# Reviewing a helical minibinder against a Micrococcales tautomerase

A methionine on a surface loop is the most distinctive residue of this site on the target, a tautomerase from Micrococcales. Valine, leucine and tyrosine extend the nonpolar surface beside it, and several aspartates border the patch. The starting binder, 68 residues long, laid two helices across it.

Target sequence: MPLVTIELADTVDHDTRFAYAEAINAGLVEGLGMDAEDRFQVIHPLPADHIVADPHYLGGDRRDVVYVRILMVKMYDADTKRAMFDAVARNLEALGVRPDDVFIAITENTLDDWYPGARGER

Starting binder: SLEGSWETRFYLKELRTFLRNVRDLLEKVRREGGEGAIREAARRLRRLVSMMRNVEEQWEAAMARRLQ

Co-folded model of the target and the binder:
């Protein structure tokens, strides 16, 4: 049940932003092996000057960063998370996002830290 | 009850996902055949098992806290 936040410039049109969100979900599925229907996303289109990134940090070349923040239960090892990063970056590159513009970070927590809604259980 | 909790439903959902992924892995080996496909499947299976153990650990910790 990863909760994904996608922050990008509002100059990216509606249909393209939704295509990015689909590509990111597919990358989570490919890398983590999660159910594709376990999709929880927030898409934040923002003025470009409200999205700040060091263009050269660690030798990169960042121009139009897409931030992907993932909050999830701690249950995957480092190799699995790396496979997910690679899948997300590859899927976004197929849509024209430069790999240097993809910035992904995970925050992990426990089941005690979640409330998935009282009526959302099946 | 603890067995009806959302954490238990989460655990069972992850178990079903794990079983589906294992089945898909075995079907891929059957289609491709050969020692290379088996070795790749073994590596992927190790990761799936490790993930499922972590899910169980999370679930057990949550259940233990609810009983306190």
């Amino acid at each position: 049940m990863p909760l994904v936040t996608i922050e990008l410039a509002d100059t990216v049109d509606h249909d393209t932003r939704f295509a990015y969100a689909e590509a990111i979900n597919a990358g989570l599925v490919e890398g983590l092996g999660m159910d594709a229907e376990d999709r929880f996303q927030v898409i934040h289109p923002l003025p470009a000057d409200h999205i700040v990134a060091d263009p050269h940090y660690l030798g990169g070349d960042r121009r139009d960063v897409v931030y992907v923040r993932i909050l999830m239960v701690k249950m995957y090892d480092a190799d699995t998370k790396r496979a997910m990063f690679d899948a997300v970056a590859r899927n976004l590159e197929a849509l024209g996002v430069r790999p240097d513009d993809v910035f992904i970070a995970i925050t992990e927590n426990t089941l005690d830290d979640w409330y998935p809604g009282a009526r959302g259980e099946r | 009850s603890l067995e009806g909790s959302w954490e238990t439903r989460f655990y069972l959902k992850e178990l079903r996902t794990f079983l589906r992924n294992v089945r898909d892995l075995l079907e891929k080996v059957r289609r491709e055949g050969g020692e290379g496909a088996i070795r790749e499947a073994a590596r992927r299976l190790r990761r799936l098992v490790s993930m499922m153990r972590n899910v169980e650990e999370q679930w057990e910790a949550a259940m233990a806290r609810r009983l306190q």

All binding verdicts here were calculated from predicted structures, and nothing was measured. Each mutant was made from and compared with the reference, meaning the best design up to that point.

## 1. E7Y/E14Q

On the binder's first helix, Glu7 rested against target Leu111, while Glu14 touched the loop methionine, Met75, and lay near the like charge of Asp38. The pair of swaps was predicted to be tolerated, and the reference stayed. Tyr7 kept the Leu111 contact and hydrogen-bonded to target Asp112, and Gln14 still met Met75. Adding that bond and removing the charge conflict brought no net benefit.

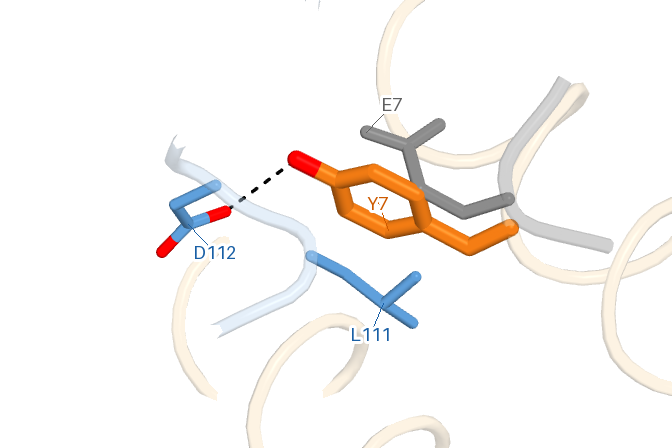
E7Y is shown with target Leu111 and Asp112, with the old side chain gray, the new one orange and target residues blue. Here and below, any dashes link polar atoms that lie close in one sampled model; the text follows the consensus of the predictions, so the two can differ.

## 2. A62S/R65F

On the second helix, Ala62 grazed target Leu111 and Asp112, and Arg65 formed a salt bridge with Asp112. The calculation rated this mutant level with the reference. Its placement on the target was uncertain, so contacts could not explain why the arginine seemed dispensable.

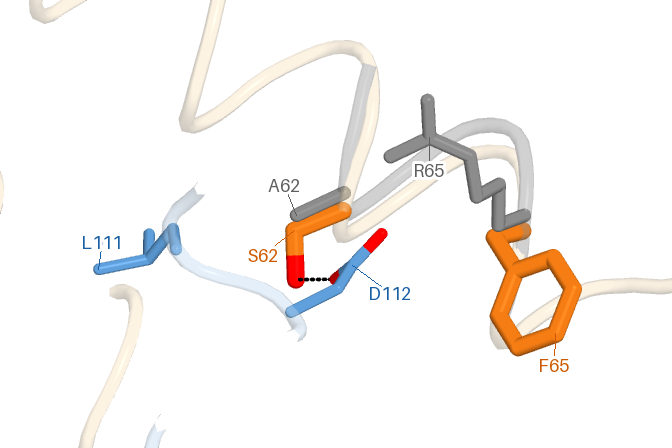
A62S and R65F are shown beside target Leu111 and Asp112.

## 3. E14F/R47N/A62M

Binder Glu14 lay against target Met75, Arg47 skimmed Asp77, Asp79 and Thr80, and Ala62 brushed Leu111 and Asp112. Together the swaps were computed to be neutral. In a shifted pose, Phe14 met target Val73, Met75 and Leu111, Asn47 met Asp77, and Met62 met Leu111. Binder Trp6, however, came away from target Met1, Leu111 and Trp114, so gains and losses may have cancelled.

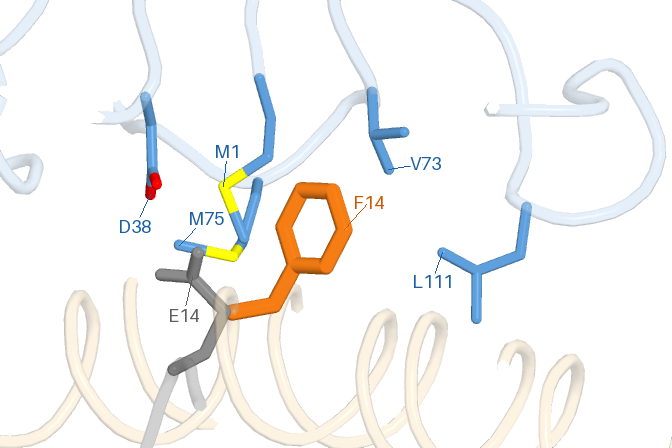
E14F is shown among target Met1, Asp38, Val73, Met75 and Leu111.

## 4. F10N

Phe10, on the binder's first helix, pressed against target Met1 and Leu111. Asparagine here was predicted to be damaging. No reliable pose emerged. Lost nonpolar contact or asparagine's poor fit to a helix could have contributed, though this did not establish a need for the ring.

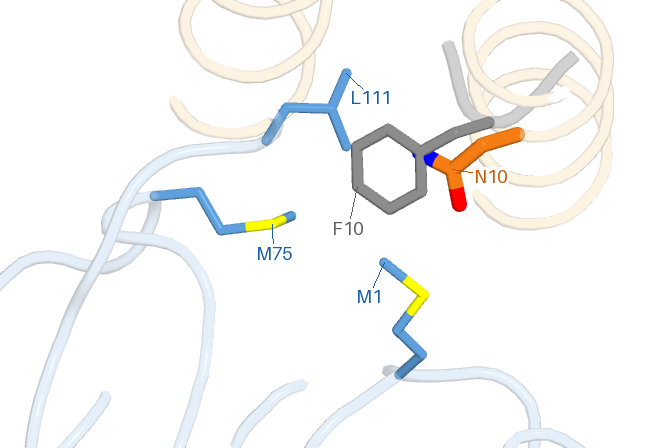
F10N is shown with target Met1, Met75 and Leu111.

## 5. Q58Y

Gln58, on the second helix, contacted target Val73, Thr110 and Leu111 and hydrogen-bonded to the Lys74 backbone. The calculation was indifferent to the swap. Tyr58 preserved all of these interactions and also leaned on Lys74, while binder Glu14 lost touch with target Met75. The ring apparently did much the same job as the amide.

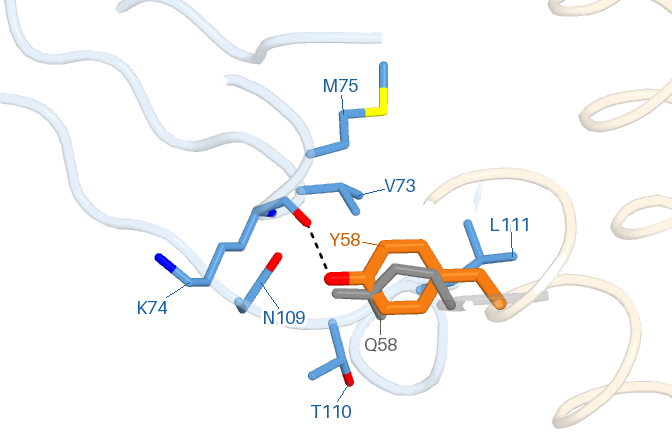
Q58Y is shown with target Val73, Lys74, Met75, Asn109, Thr110 and Leu111.

## 6. R9E

Arg9, on the first helix, only just reached target Glu121. Reversing its charge was predicted to be tolerated. Glu9 formed a salt bridge with target Arg119, which suggested that this mixed-charge stretch of the target can accommodate either sign.

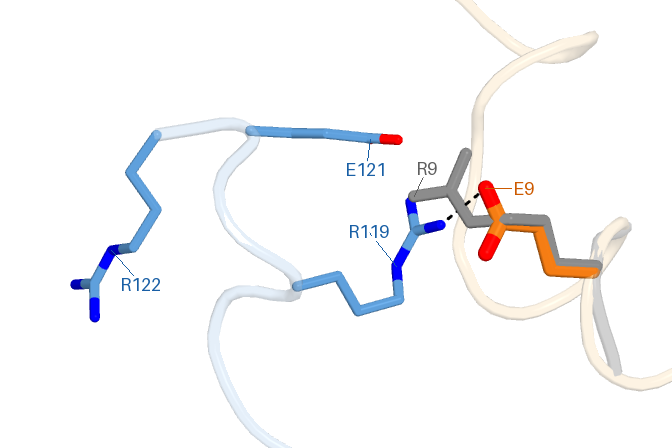
R9E is shown near target Arg119, Glu121 and Arg122.

## 7. E7D/R9Y/R47E

Binder Glu7 touched target Leu111, whereas Arg9 made only glancing contact with Glu121, as did Arg47 with Asp77, Asp79 and Thr80. Predicted binding was essentially unchanged. The shorter Asp7 scarcely reached Leu111, and neither Tyr9 nor Glu47 held a steady partner. These positions probably contributed little in the starting pose.

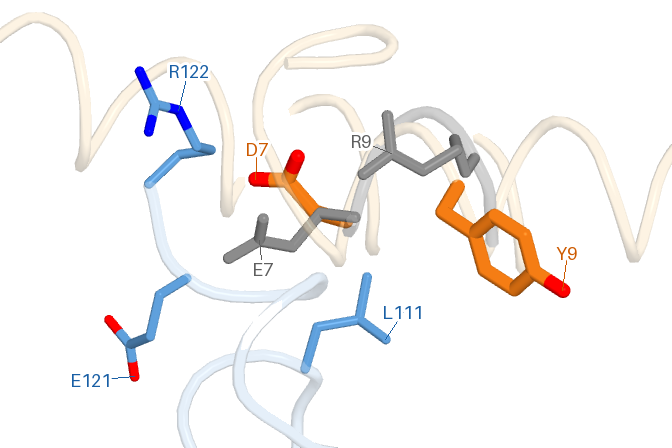
R9Y and E7D are shown with target Leu111, Glu121 and Arg122.

## 8. G4D/Q58E

Gly4, in a loop ahead of the first helix, brushed target Glu121, and Gln58 sat against Val73, Thr110 and Leu111 while bonding to the Lys74 backbone. This mutant came out even in the calculation. Asp4 stayed at the fringe, and Glu58 kept the packing but bonded to the Leu111 backbone instead. Position 58 thus seemed open to different side chains that covered the same patch.

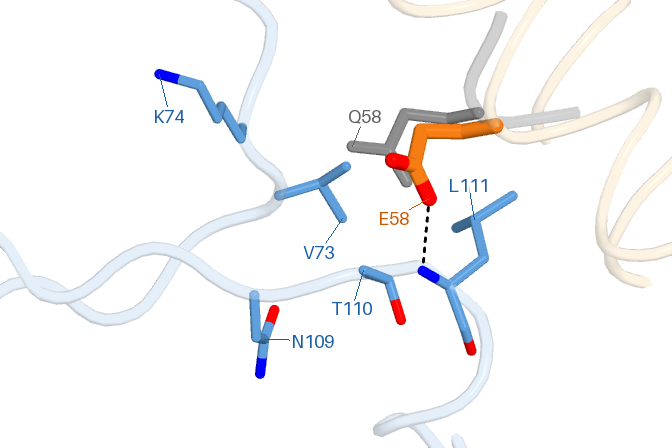
Q58E is shown with target Val73, Lys74, Asn109, Thr110 and Leu111.

## 9. E14V

Binder Glu14 reached target Met75, with its charge close to Asp38. The calculation disfavored valine, and gave no dependable pose. Because glutamine and phenylalanine had been accepted in combinations, losing the charge was an unlikely cause. Valine may have been too short, and its branching next to the backbone suits helices poorly.

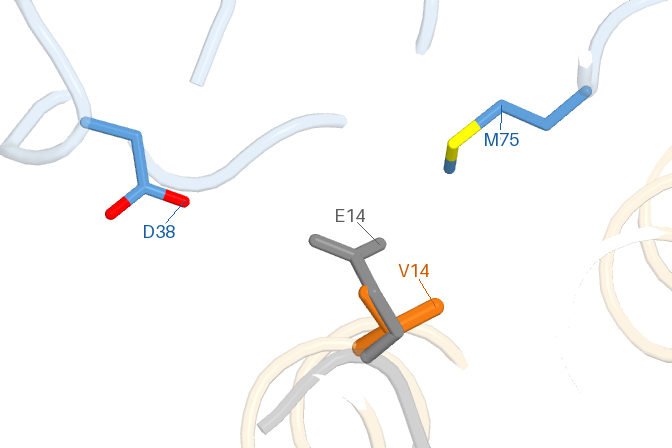
E14V is shown beside target Asp38 and Met75.

## 10. R20N

Arg20, on the first helix, made a salt bridge with target Asp35. The swap had no appreciable computed effect. Asn20 found no lasting contact, so the bridge appeared expendable, perhaps because binder Lys13 also paired with Asp35.

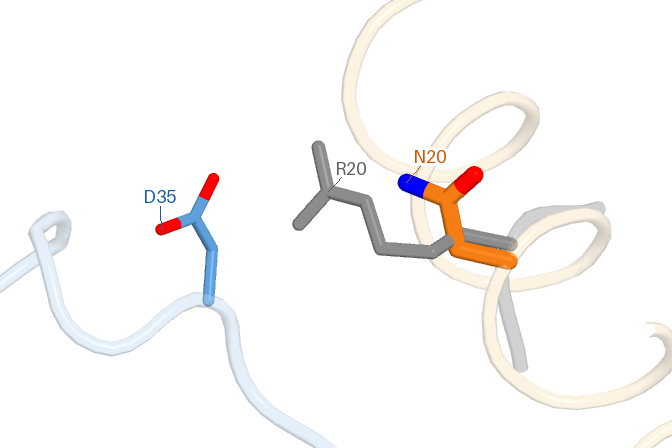
R20N is shown with target Asp35.

## 11. E14N/N21D

Binder Glu14 touched target Met75, and Asn21, farther along the same helix, hydrogen-bonded to the Gly33 backbone. The combination was predicted to be damaging. Without a trustworthy pose, neither swap could be singled out. Asn14 may have offered Met75 too little nonpolar surface, while Asp21 brought negative charge toward an already acidic loop.

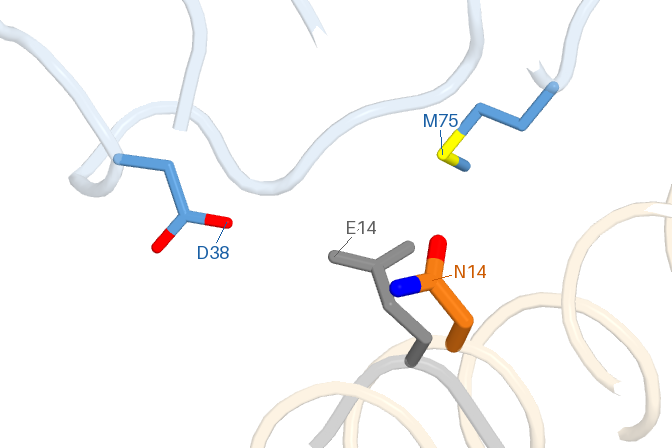
E14N is shown beside target Asp38 and Met75.

## 12. E14L/L48M/M51L

Binder Glu14 met target Met75 from the first helix. On the second, Met51 lay against Met75 and Tyr76, and Leu48 had no stable partner. The calculation strongly favored this mutant, which became the reference.

The binder shifted, with Leu14 against target Val73 and Met75, Met48 against Asp77, and Leu51 spanning Lys74 through Asp77. Binder Thr17 moved from target Met34 to Met75, Phe10 gained Val73 and Trp114, and Trp6 let go of Met1 and Leu111. A snugger nonpolar enclosure of Met75, without the acid near Asp38, was the likely reason, but the credit belonged to the swaps as a group.

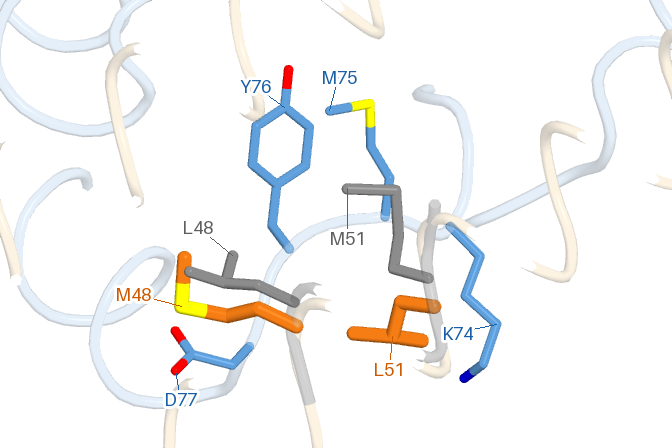
M51L and L48M are shown with target Lys74, Met75, Tyr76 and Asp77, with the old binder laid onto the new pose.

## 13. L15K/R47E

In the new reference, binder Leu15 had no steady target contact, and Arg47 sat near the like charge of target Lys74. The pair was predicted to be advantageous and was carried forward. Lys15 also lacked a target partner, while Glu47 touched Asp77, trading one charge conflict for another. The contacts did not explain the gain.

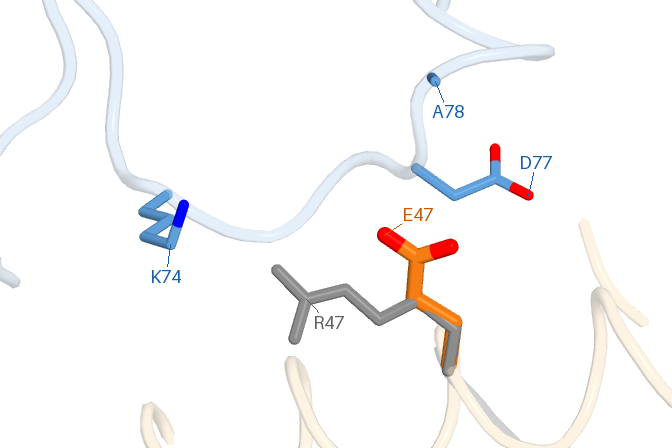
R47E is shown with target Lys74, Asp77 and Ala78.

## 14. T17W/N21W

Binder Thr17 nestled among target Gly33, Met75 and Tyr76, and Asn21 now hydrogen-bonded to the Leu32 backbone. The two tryptophans were heavily disfavored by the calculation. Trp17 bonded to the Leu32 backbone and touched Gly33, Tyr76 and Thr80 but left Met75, while Trp21 merely skimmed Asp77 and Thr80. Binder Leu14 lost target Val73, and Phe10 lost Trp114. The added bulk probably disturbed the seating of the first helix, despite new contacts at binder Trp6.

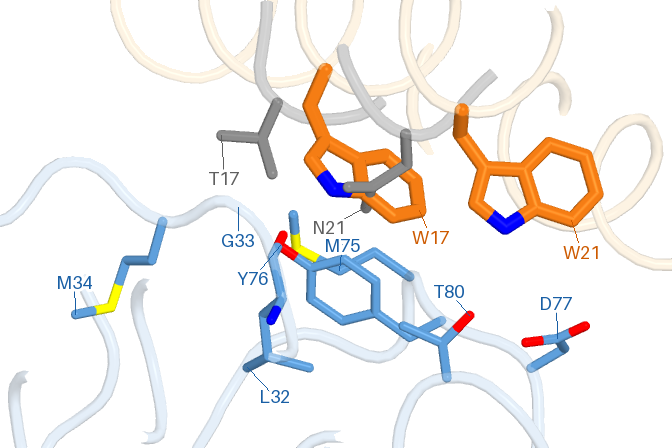
T17W and N21W are shown with target Leu32, Gly33, Met34, Met75, Tyr76, Asp77 and Thr80.

## 15. D24R

Asp24, on the first helix, made no consistent contact with the target. Arginine was predicted to be advantageous, and this mutant took over as the reference. Arg24 hydrogen-bonded to the backbone of target Glu30, near the end of a helix, and binder Trp6 picked up Ala118. The long, positive side chain plausibly extended the interface and suited this acidic edge better than aspartate.

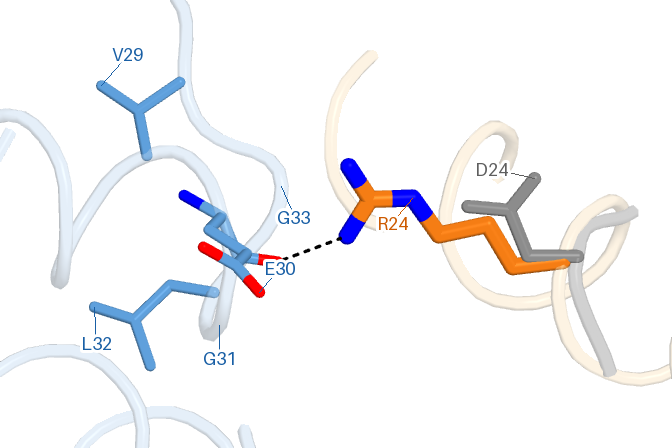
D24R is shown with target Val29, Glu30, Gly31, Leu32 and Gly33.

## 16. F10S

Binder Phe10 now lay against target Met1, Leu111 and Trp114. Serine was predicted to be tolerated, and the reference kept its phenylalanine. Ser10 hardly reached Met1 or Leu111, so the contacts did not account for the result. The contrast with F10N might reflect the different side chain, or an interface that by now had more support elsewhere.

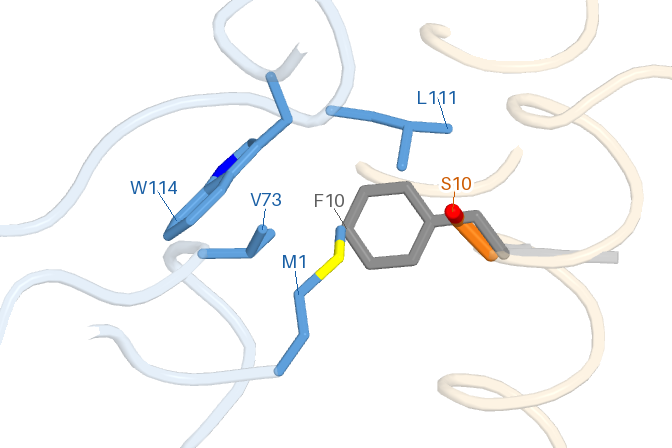
F10S is shown with target Met1, Val73, Leu111 and Trp114.

## 17. F10I/L14E/R65N

Binder Phe10 touched target Met1, Leu111 and Trp114, Leu14 covered Val73 and Met75, and Arg65 paired with Asp112. The calculation found these swaps severely damaging. Ile10 met Met1, Leu111 and Pro116, Glu14 held Met75 but not Val73, and Asn65 had no steady partner. Binder Thr17 also slipped off Met75. Since positions 10 and 65 had each accepted another swap, returning an acid to the nonpolar patch was the leading suspect, although it was not tested alone.

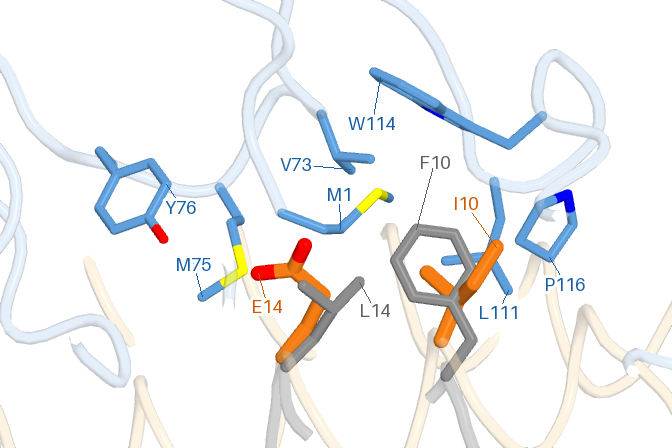
F10I and L14E are shown with target Met1, Val73, Met75, Tyr76, Leu111, Trp114 and Pro116.

## 18. E47R

Binder Glu47 rested on target Asp77 despite their shared charge. Restoring arginine made no real difference to the prediction, and the reference stood. Arg47 again lay near target Lys74, so either charge met an unfavorable neighbor. This pointed to L15K as the likelier source of the gain in mutant 13, perhaps through an effect on the binder itself.

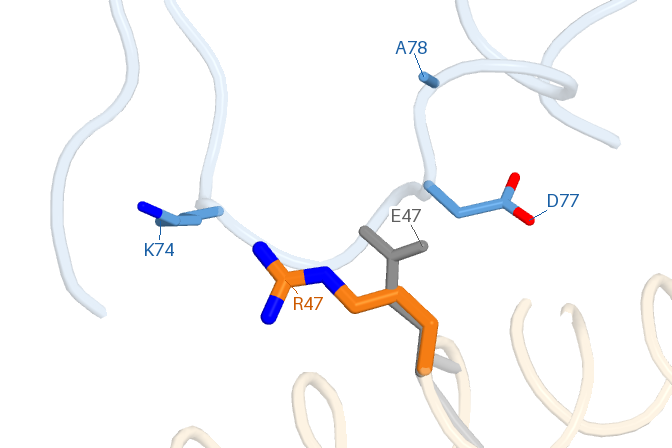
E47R is shown with target Lys74, Asp77 and Ala78.

## The final design and what the target wants

The best design was mutant 15, carrying E14L/L15K/D24R/R47E/L48M/M51L. The calculation favored it far above the start, and its interface was predicted with confidence.

Final binder: SLEGSWETRFYLKLKRTFLRNVRRLLEKVRREGGEGAIREAARRLREMVSLMRNVEEQWEAAMARRLQ

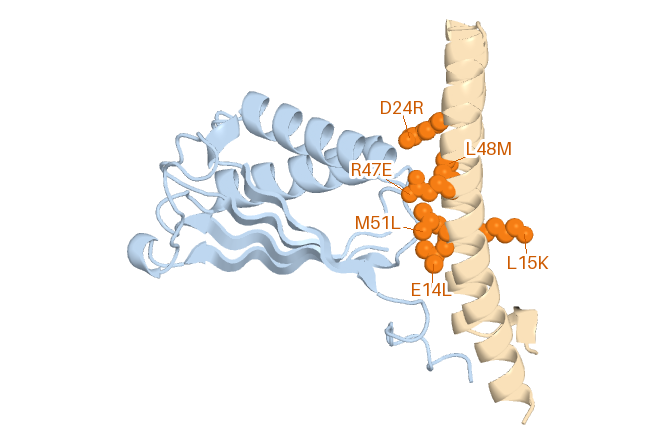
The whole final complex is shown with the target pale blue, the binder pale orange and side chains that differ from the start as orange spheres.

Above all, the predictions favored nonpolar packing around target Met75 and its neighbors from Val73 to Asp77. Binder Leu14, Met48 and Leu51 supplied it as a set, with the compact Thr17 alongside. They also favored hydrogen bonds to the target backbone at the edge of the site, where Arg24 reached Glu30 and Asn21 reached Leu32. Lysine at position 15 seemed worth keeping despite its lack of target contact.

Basic side chains met the acidic rim in the final model: binder Lys13, Arg16 and Arg20 at target Asp35, Arg43 and Arg44 at Asp79, and Arg65 at Asp112. Of these, only Arg20 and Arg65 were swapped, and each was dispensable in the starting design. Positions 7, 9, 47 and 58 accepted varied chemistry, while phenylalanine remained the cautious choice at 10.

The calculations argued against valine at 14, or glutamate there once the nonpolar cluster had formed, and against asparagine at 10 in the starting design. They also disfavored Asn14 combined with Asp21 and, much more strongly, paired tryptophans at 17 and 21.